# A nanobody against a RidA family protein

Near the start of one helix of a RidA family protein from Alphaproteobacteria sits a glutamate, and the starting nanobody's third binding loop, CDR3, gathers around it. The rest of the site combines exposed backbone, acidic loops and patches of aliphatic side chains. All structures and binding outcomes described here are computed rather than measured.

Target sequence: MADNGVKILDPDGAFKPTGTWSLGTRAGDFVFVAGMRGLDPKTNLLVEGVEARITQAFLNMQLIAKSEGATLQDAVRLVVYVTDMDLYRGVTNQVQEKLWDGGPFPPRTILEVAGLNQEDFFEVEGTFYAPQ

Starting nanobody: QVQLVESGGGLVQAGGSLRLSCVVSGSDFDNYIAGWYRQAPGKQRELVAAILDEDNTGYVDSVKGRFTISKDNAKKTVYLQMNSLKPEDTADYFCNLDDLDELGSGVWGQGTQVTVSS

Co-folded model of the target and the binder:
Amino acid sequence: MADNGVKILDPDGAFKPTGTWSLGTRAGDFVFVAGMRGLDPKTNLLVEGVEARITQAFLNMQLIAKSEGATLQDAVRLVVYVTDMDLYRGVTNQVQEKLWDGGPFPPRTILEVAGLNQEDFFEVEGTFYAPQ
Amino acid sequence: QVQLVESGGGLVQAGGSLRLSCVVSGSDFDNYIAGWYRQAPGKQRELVAAILDEDNTGYVDSVKGRFTISKDNAKKTVYLQMNSLKPEDTADYFCNLDDLDELGSGVWGQGTQVTVSS
Repeated sequence: MADNGVKILDPDGAFKPTGTWSLGTRAGDFVFVAGMRGLDPKTNLLVEGVEARITQAFLNMQLIAKSEGATLQDAVRLVVYVTDMDLYRGVTNQVQEKLWDGGPFPPRTILEVAGLNQEDFFEVEGTFYAPQ
Repeated sequence: QVQLVESGGGLVQAGGSLRLSCVVSGSDFDNYIAGWYRQAPGKQRELVAAILDEDNTGYVDSVKGRFTISKDNAKKTVYLQMNSLKPEDTADYFCNLDDLDELGSGVWGQGTQVTVSS
């Protein structure tokens, strides 16, 4: 644990960051998860299929949250990055309907960006309430 | 059971056009997203274009303005109109359907080869 009360999260079964970032942090009752893309955690390749990749991005985020005792239902904030709002917002809404079992849904910002790594089309970050 | 049959690939000169078709059988077309993907030798399959409905389509930057995805619900067919073809568009092209009511239920066709000669 860092001296400033921030715990760096490095859960088993998650891929390792390859740069200057962490998968997530805990500060007090809150867990902050880095932007997640739809990489298959076993192969480190982007999952094929638009719905499948978006779903995997959320599941990758949940893997980090679950290491601290939270699930997607404990999200208090989402930020979603897409490369084409008209298409990907609709698909994101449908994926969230299923993963949150019809709701309730956390506060969300969704925005269109000029690009994501590897010419990807979707990335999500989240903050979770995970009291211990 | 859902089946996808692609057609329309072939050899074409740079600057030419092709229309790919993906005929879907064994499913109602309600609430799914369809897409065309391509795979060049030694690369991962990557998205080219996707469609939820006629007002909700998406394209990768390299094909915007040149390719148009569409679907005909009556014919249960997804199309990719490819204009102004370039040698770098050479790939196997695959049709994909994801059922938004059942996550992880995506299906793929067998692919159709597009070769663009300079």

Residues are numbered sequentially along each chain, not by an antibody scheme. The glutamate is the target's E51. The binder's framework meets the stretch just before it, from L46 to V50, while CDR1 and CDR2 approach the target's D86 and L87. Each round modifies the incumbent, the best design so far, and is judged against it.

## Round 1: L103->N/S105->V

In CDR3, L103 packs against the target's E51, V95, K98 and L99, while S105 only grazes E51. With asparagine and valine in their places, the binder is predicted to bind far less strongly, and the starting design stays.

No reliable pose emerges. Lost leucine packing could contribute, as could a branched valine constraining the loop, but the two cannot be separated.

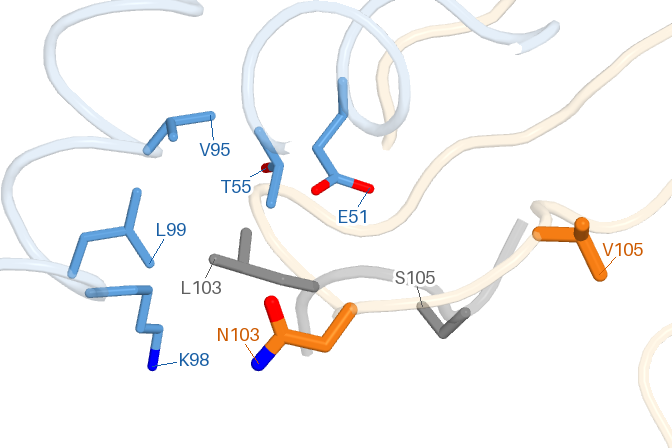
L103->N/S105->V is laid onto the earlier pose near target E51, V95, K98 and L99, with old side chains gray, new ones orange and target residues blue. Here and below, any dashes link polar atoms that lie close in one sampled model; the text follows the consensus of the predictions, so the two can differ.

## Round 2: G104->K

The binder's G104, also in CDR3, hydrogen-bonds through its backbone to target E51. For G104->K, the model expects binding to fall steeply.

The variant cannot be placed with confidence. A lysine might seem a natural partner for the glutamate, but a nearby opposite charge evidently is not enough. Its charged tip may suit the immediate surroundings poorly.

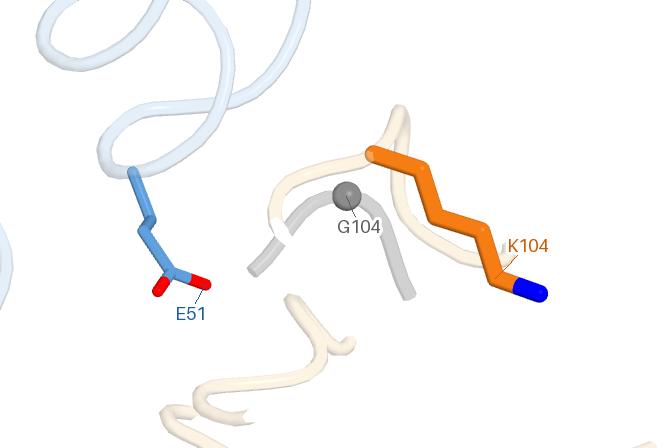
G104->K is shown beside target E51.

## Round 3: L103->Y

Tyrosine alone now replaces the leucine lying against target V95, K98 and L99. The prediction is of a much poorer binder.

The complex has no dependable geometry to inspect. One inference is that a long, rigid ring does not fit the space that leucine occupies.

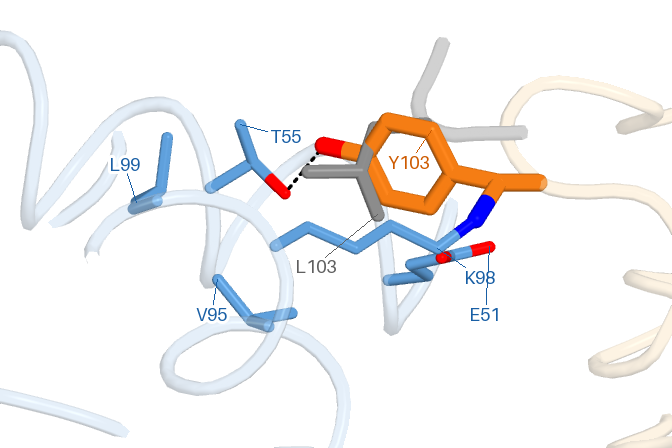
L103->Y is shown with target E51, T55, V95, K98 and L99.

## Round 4: D55->G/N56->L

In CDR2, D55 lies at the margin of target D86, and N56 packs against that residue. The computed effect of D55->G/N56->L is a large loss of binding.

Again the pose is uncertain. Leucine offers an aspartate no polar partner, and glycine may loosen the loop, so either could be responsible.

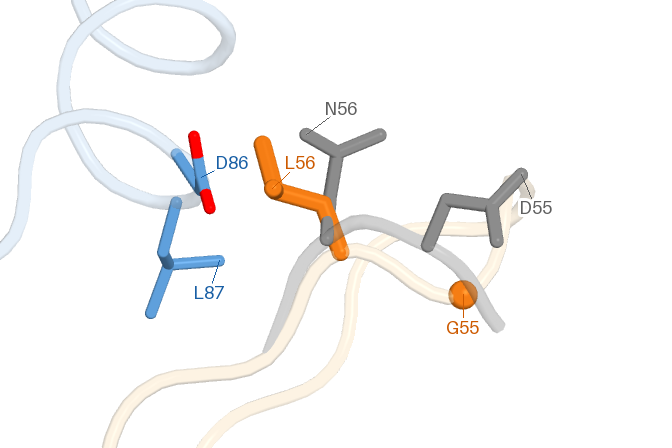
D55->G/N56->L is overlaid on the earlier pose beside target D86 and L87.

## Round 5: N56->S

Here the binder's N56, resting on target D86, changes alone. With serine there, the binder is predicted to bind more strongly, and the variant becomes the incumbent.

S56 forms a hydrogen bond to the backbone of D86. The shorter side chain probably places its hydroxyl at a suitable distance from the main chain, turning a simple touch into a directional interaction.

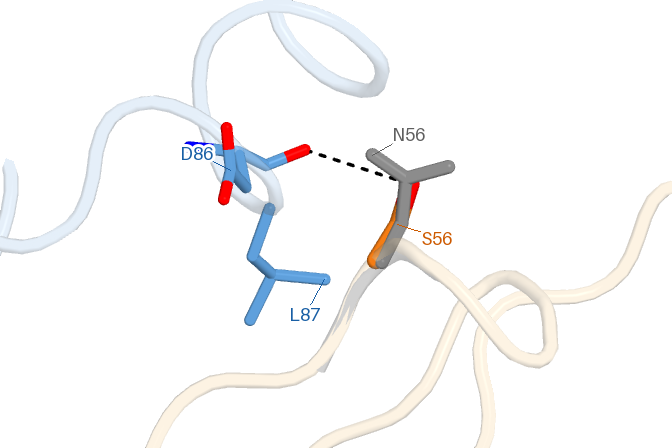
N56->S is shown next to target D86 and L87.

## Round 6: G58->H

G58 of CDR2 makes only glancing contact with target D84 and L87. For G58->H, the model expects a sharp drop in binding.

The histidine does pack on both residues, and the binder's A50 reaches L87. However, the binder's D98 loses its hydrogen bond to the target's V50 backbone, and framework Y37 stops packing on target G49. The ring seems to act as a wedge, gaining local contact at the expense of the central fit.

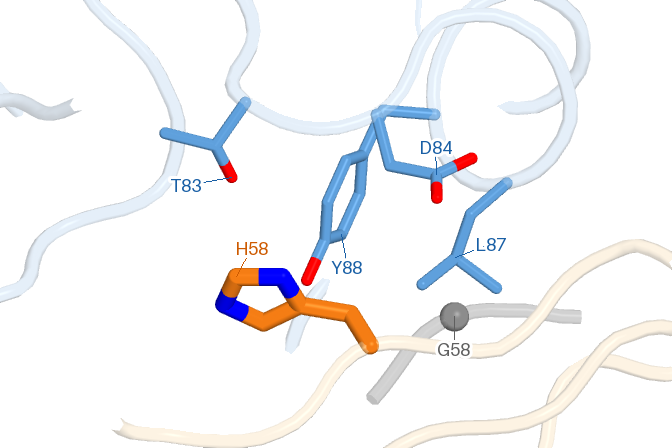
G58->H is shown among target T83, D84, L87 and Y88.

## Round 7: L100->N

L100 in CDR3 packs against target E51 and Q94. With asparagine in place, predicted binding is far weaker.

No convincing pose is found. Asparagine is close to leucine in size, which suggests that nonpolar character matters here. Glutamate and glutamine have methylene groups beneath their polar tips, and a leucine can lie against them.

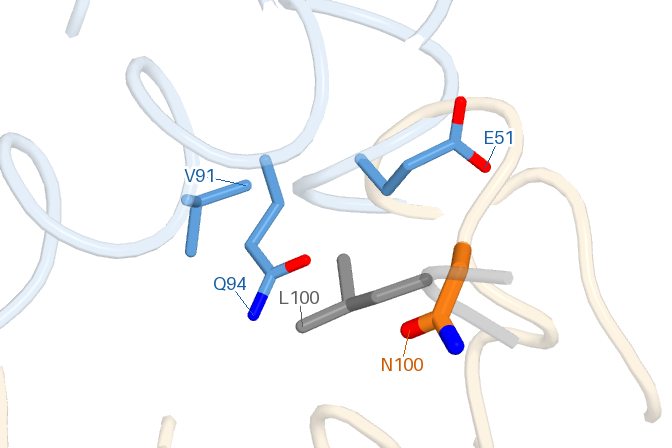
L100->N is laid onto the earlier pose near target E51, V91 and Q94.

## Round 8: D98->I/L103->H

The binder's D98 hydrogen-bonds to the backbone of target V50 and E51, despite lying near the like charge of E51. L103 rests on the target's V95, K98 and L99. Replacing them with isoleucine and histidine greatly reduces computed binding.

The model settles on no trustworthy arrangement. Isoleucine cannot make side-chain hydrogen bonds, and histidine brings a ring to position 103; either may do the damage.

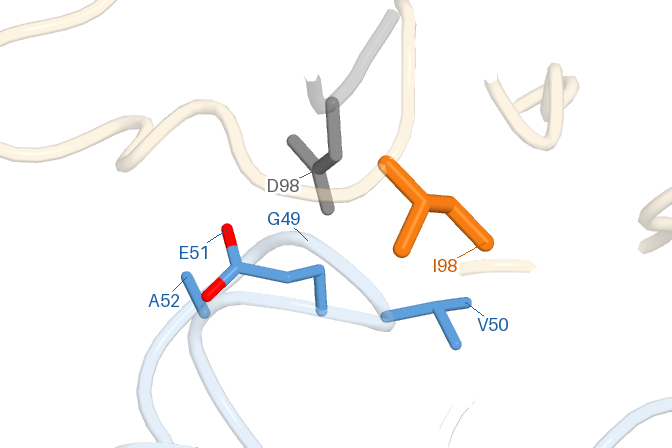
D98->I is overlaid on the earlier pose with target G49, V50, E51 and A52.

## Round 9: I51->D

The binder's I51, in CDR2, just brushes target L87. If it becomes aspartate, the nanobody is expected to bind much less strongly.

D51 finds no stable partner, and the pose shifts. The binder's D53 gains a hydrogen bond to target Q94, but I33 leaves target V50 and L87, and Y37 loses its bond to the G49 backbone. This isoleucine usually points into a nanobody's core, so a charge there may disturb the support for CDR2.

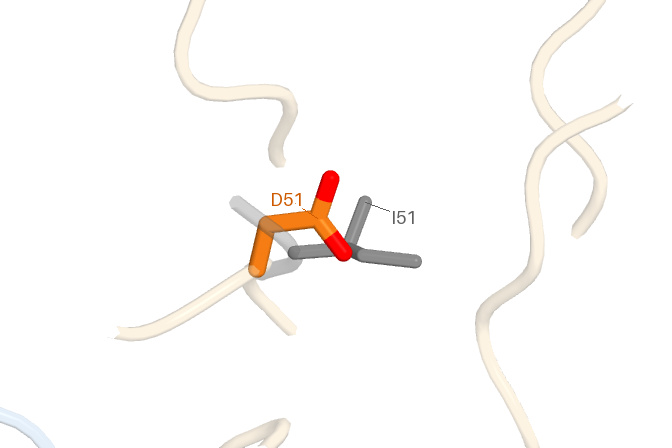
I51->D is shown with the old binder laid onto the new pose and no target residue close enough to draw.

## Round 10: D98->M

Methionine alone replaces the CDR3 aspartate that bonds to the backbone of target V50 and E51. The model expects binding to fall a long way.

No pose is well supported. Removing a negative charge beside E51 might look helpful, but the first turn of a helix exposes backbone NH groups that favor a carboxylate partner. That interaction probably outweighs the repulsion.

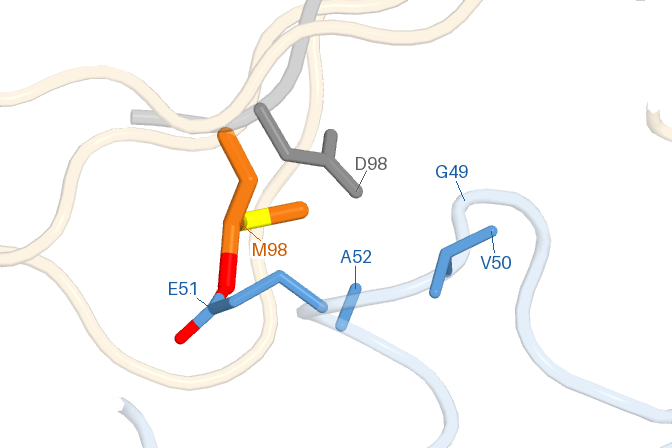
D98->M is shown against target G49, V50, E51 and A52.

## Round 11: D101->Y

D101 of CDR3 uses its backbone to hydrogen-bond to target K98. With tyrosine in place, the binder is predicted to bind worse, though the loss is less severe than in the previous round.

The backbone bond survives and the ring packs on target Q94, but the binder's L100 loses its packing on both E51 and Q94. Tyrosine appears to displace a useful neighbor.

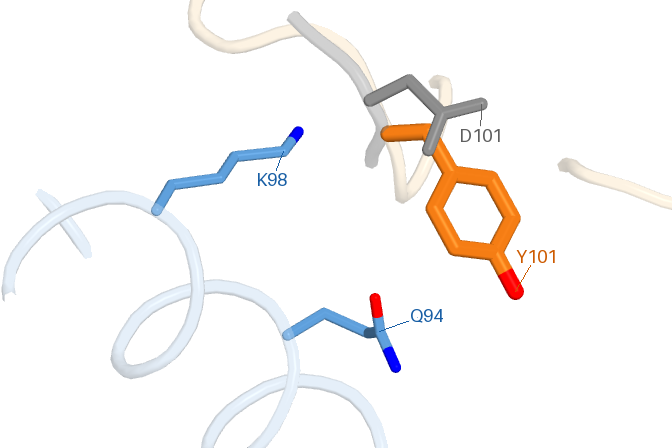
D101->Y is shown with target Q94 and K98.

## Round 12: L103->D

Aspartate now replaces the leucine that packs on target E51, V95, K98 and L99. Predicted binding is comparable to that of the incumbent, which is retained.

D103 only skims K98. New backbone hydrogen bonds link the binder's L100 to target K98 and S62 to target E119, while Y37 and L47 lose contacts with target V50. These changes may offset one another. Leucine is therefore not indispensable, and lost packing alone cannot explain the earlier results at this position.

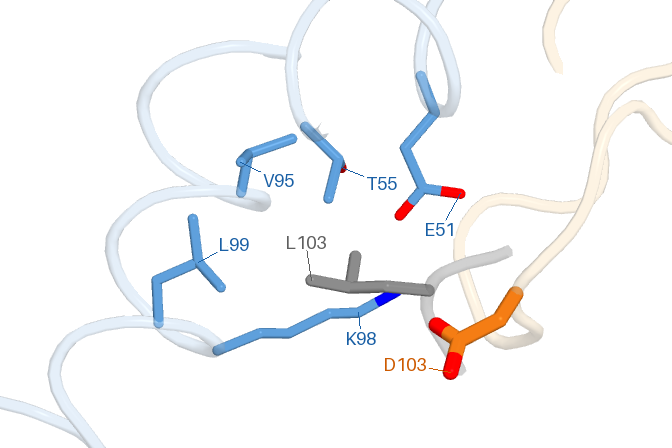
L103->D is shown near target E51, T55, V95, K98 and L99.

## Round 13: G104->F/G106->Q

Of these CDR3 glycines, G104 makes a backbone hydrogen bond to target E51, and G106 has no lasting contact. With phenylalanine and glutamine, the binder is predicted to bind more strongly, and both are carried forward.

F104 keeps the backbone bond and lays its ring on target A52, T55 and L59. Q106 bonds to the backbone of target E48, and the binder's D98 gains a bond to the A52 backbone. Neither substitution can be credited alone. Position 104 can evidently hold a large side chain in this setting, so the lysine of round 2 may have suffered from its charge against a largely nonpolar helix face.

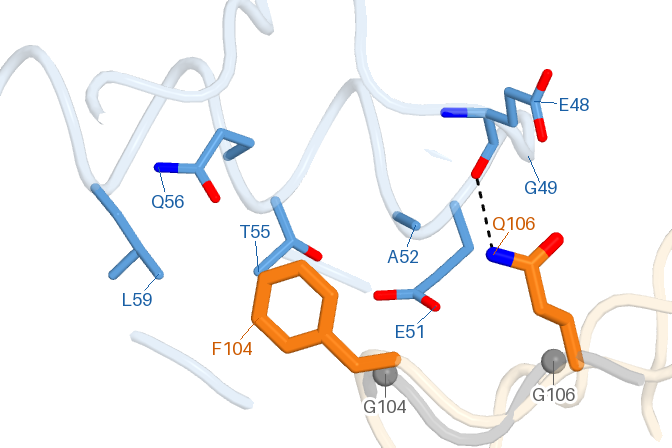
G104->F/G106->Q is shown with target residues including E48, E51, A52, T55 and L59.

## Round 14: L100->S/F104->N

The binder's L100 covers target E51 and Q94, and F104 covers A52, T55 and L59. For serine and asparagine in their places, the model expects binding to collapse.

A credible pose is lacking. Both substitutions remove hydrophobic surface from CDR3, a likely cause, although their shares are unknown.

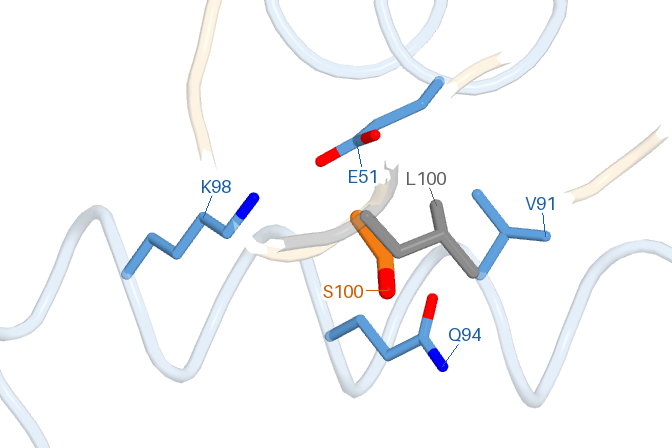
L100->S is shown near target E51, V91, Q94 and K98.

## Round 15: Y59->A/L100->Q

Y59 in CDR2 makes a backbone hydrogen bond to target D84, while L100 packs on target E51 and Q94. With alanine and glutamine in place, predicted binding is far poorer.

A59 scarcely meets D84, and Q100 only grazes E51, Q94 and K98. The binder's N31 also loses a hydrogen bond to Q94. The result fits a preference for leucine at position 100, but the missing tyrosine may matter too.

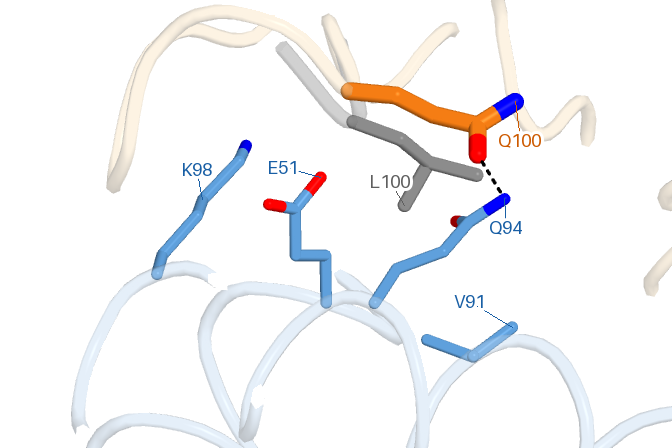
L100->Q is shown with target E51, V91, Q94 and K98.

## Round 16: A50->M

The binder's A50, in CDR2, lightly touches target V50 and L87. The computed effect of A50->M is weaker binding.

Methionine packs on target V50, L87 and V91, but the binder's I33 loses V50 and L87, and the bond from N31 to target Q94 disappears. The chemistry suits the patch, yet the longer side chain apparently competes for surface that I33 already covers.

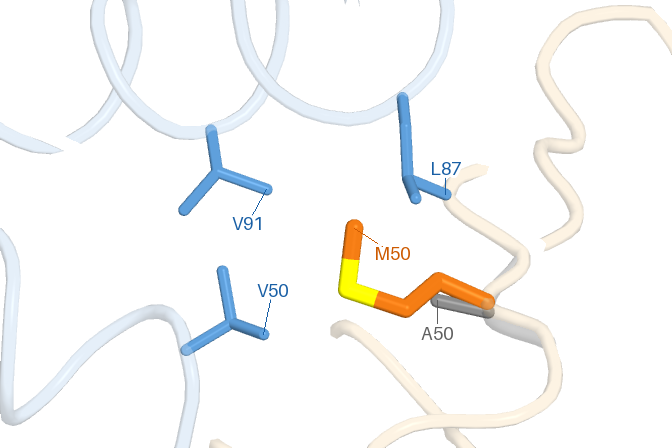
A50->M is shown with the old binder laid onto the new pose, beside target V50, L87 and V91.

## Round 17: S105->T

S105 of CDR3 lies at the fringe of target E51. With threonine there, the binder is expected to bind about as strongly, and the incumbent stays.

T105 remains just as peripheral. Contacts shift elsewhere, with the binder's I33 trading target L87 for V91, but the added methyl group seems to find nothing useful to pack against.

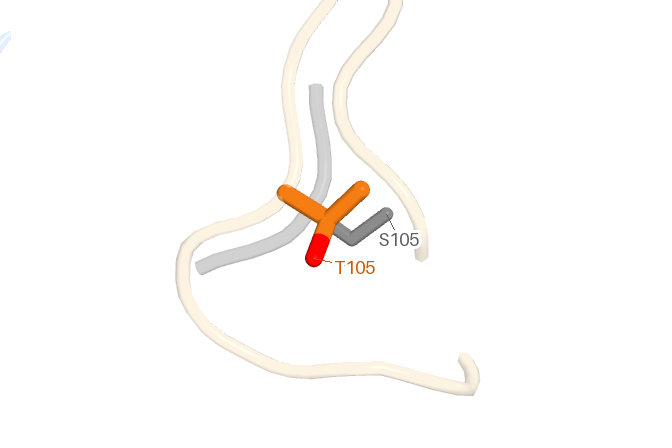
S105->T is shown with no target residue near enough to draw.

## Round 18: D98->E

The binder's D98 now bonds to the backbone of target V50, E51 and A52. For D98->E, the model expects binding to rise, and glutamate is adopted.

E98 keeps those bonds and adds packing on target G49 and V50, although L103 loses touch with E51. The like charge of E51 remains close. The extra methylene probably improves the fit while preserving the carboxylate that isoleucine and methionine lacked.

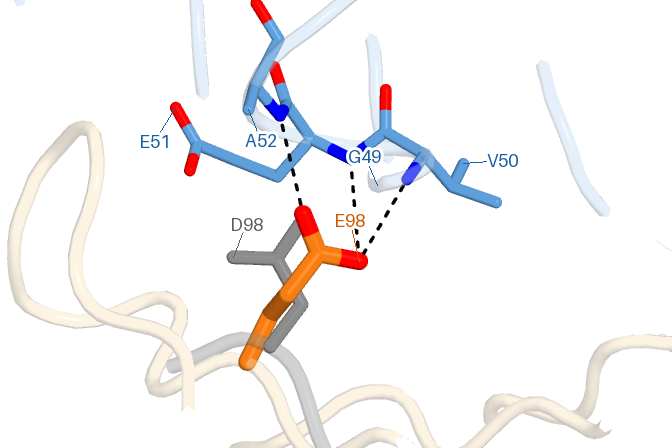
D98->E is shown against target G49, V50, E51 and A52.

## The resulting design

The best design carries N56->S/D98->E/G104->F/G106->Q. It is predicted to bind far better than the starting nanobody, with a confidently modelled interface.

Final nanobody: QVQLVESGGGLVQAGGSLRLSCVVSGSDFDNYIAGWYRQAPGKQRELVAAILDEDSTGYVDSVKGRFTISKDNAKKTVYLQMNSLKPEDTADYFCNLEDLDELFSQVWGQGTQVTVSS

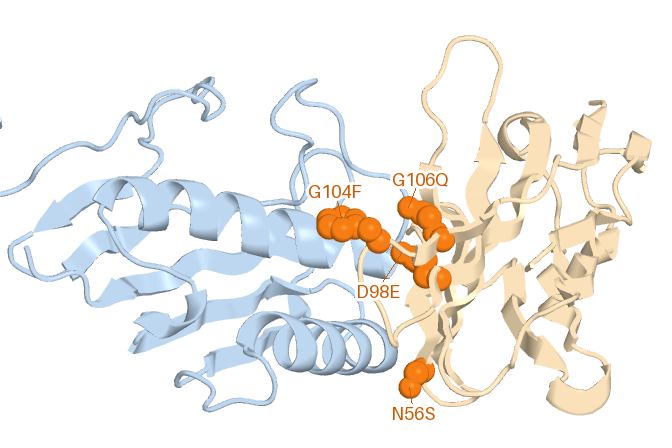
The whole final complex is shown with the target pale blue, the binder pale orange and the side chains that differ from the start as orange spheres.

## What this target wants from a binder

The predictions favor a carboxylate at binder position 98, preferably glutamate, to meet the exposed backbone of target V50, E51 and A52. Around it they favor leucine at 100 against target E51 and Q94, and the pairing of phenylalanine at 104, on A52, T55 and L59, with glutamine at 106, on the E48 backbone. Leucine at 103 covers target K98 and L99, although aspartate fares similarly in the one setting tested.

In CDR2, the predictions favor serine at 56 for the target's D86 backbone, small residues at 50 and 58, and isoleucine at 51. The binder's I33 and L47 supply nonpolar cover for target V50, while Y37 bonds to the G49 and V50 backbone and R45 forms a salt bridge with target E48. None of these last positions is varied, so their importance is inferred from contacts alone.

The computed results argue against a nonpolar residue at binder position 98, a polar one at 100, tyrosine at 103, lysine at 104 and aspartate at 51. They also discourage added bulk at 50, 58 or 101, where new packing comes at the cost of contacts the binder already makes.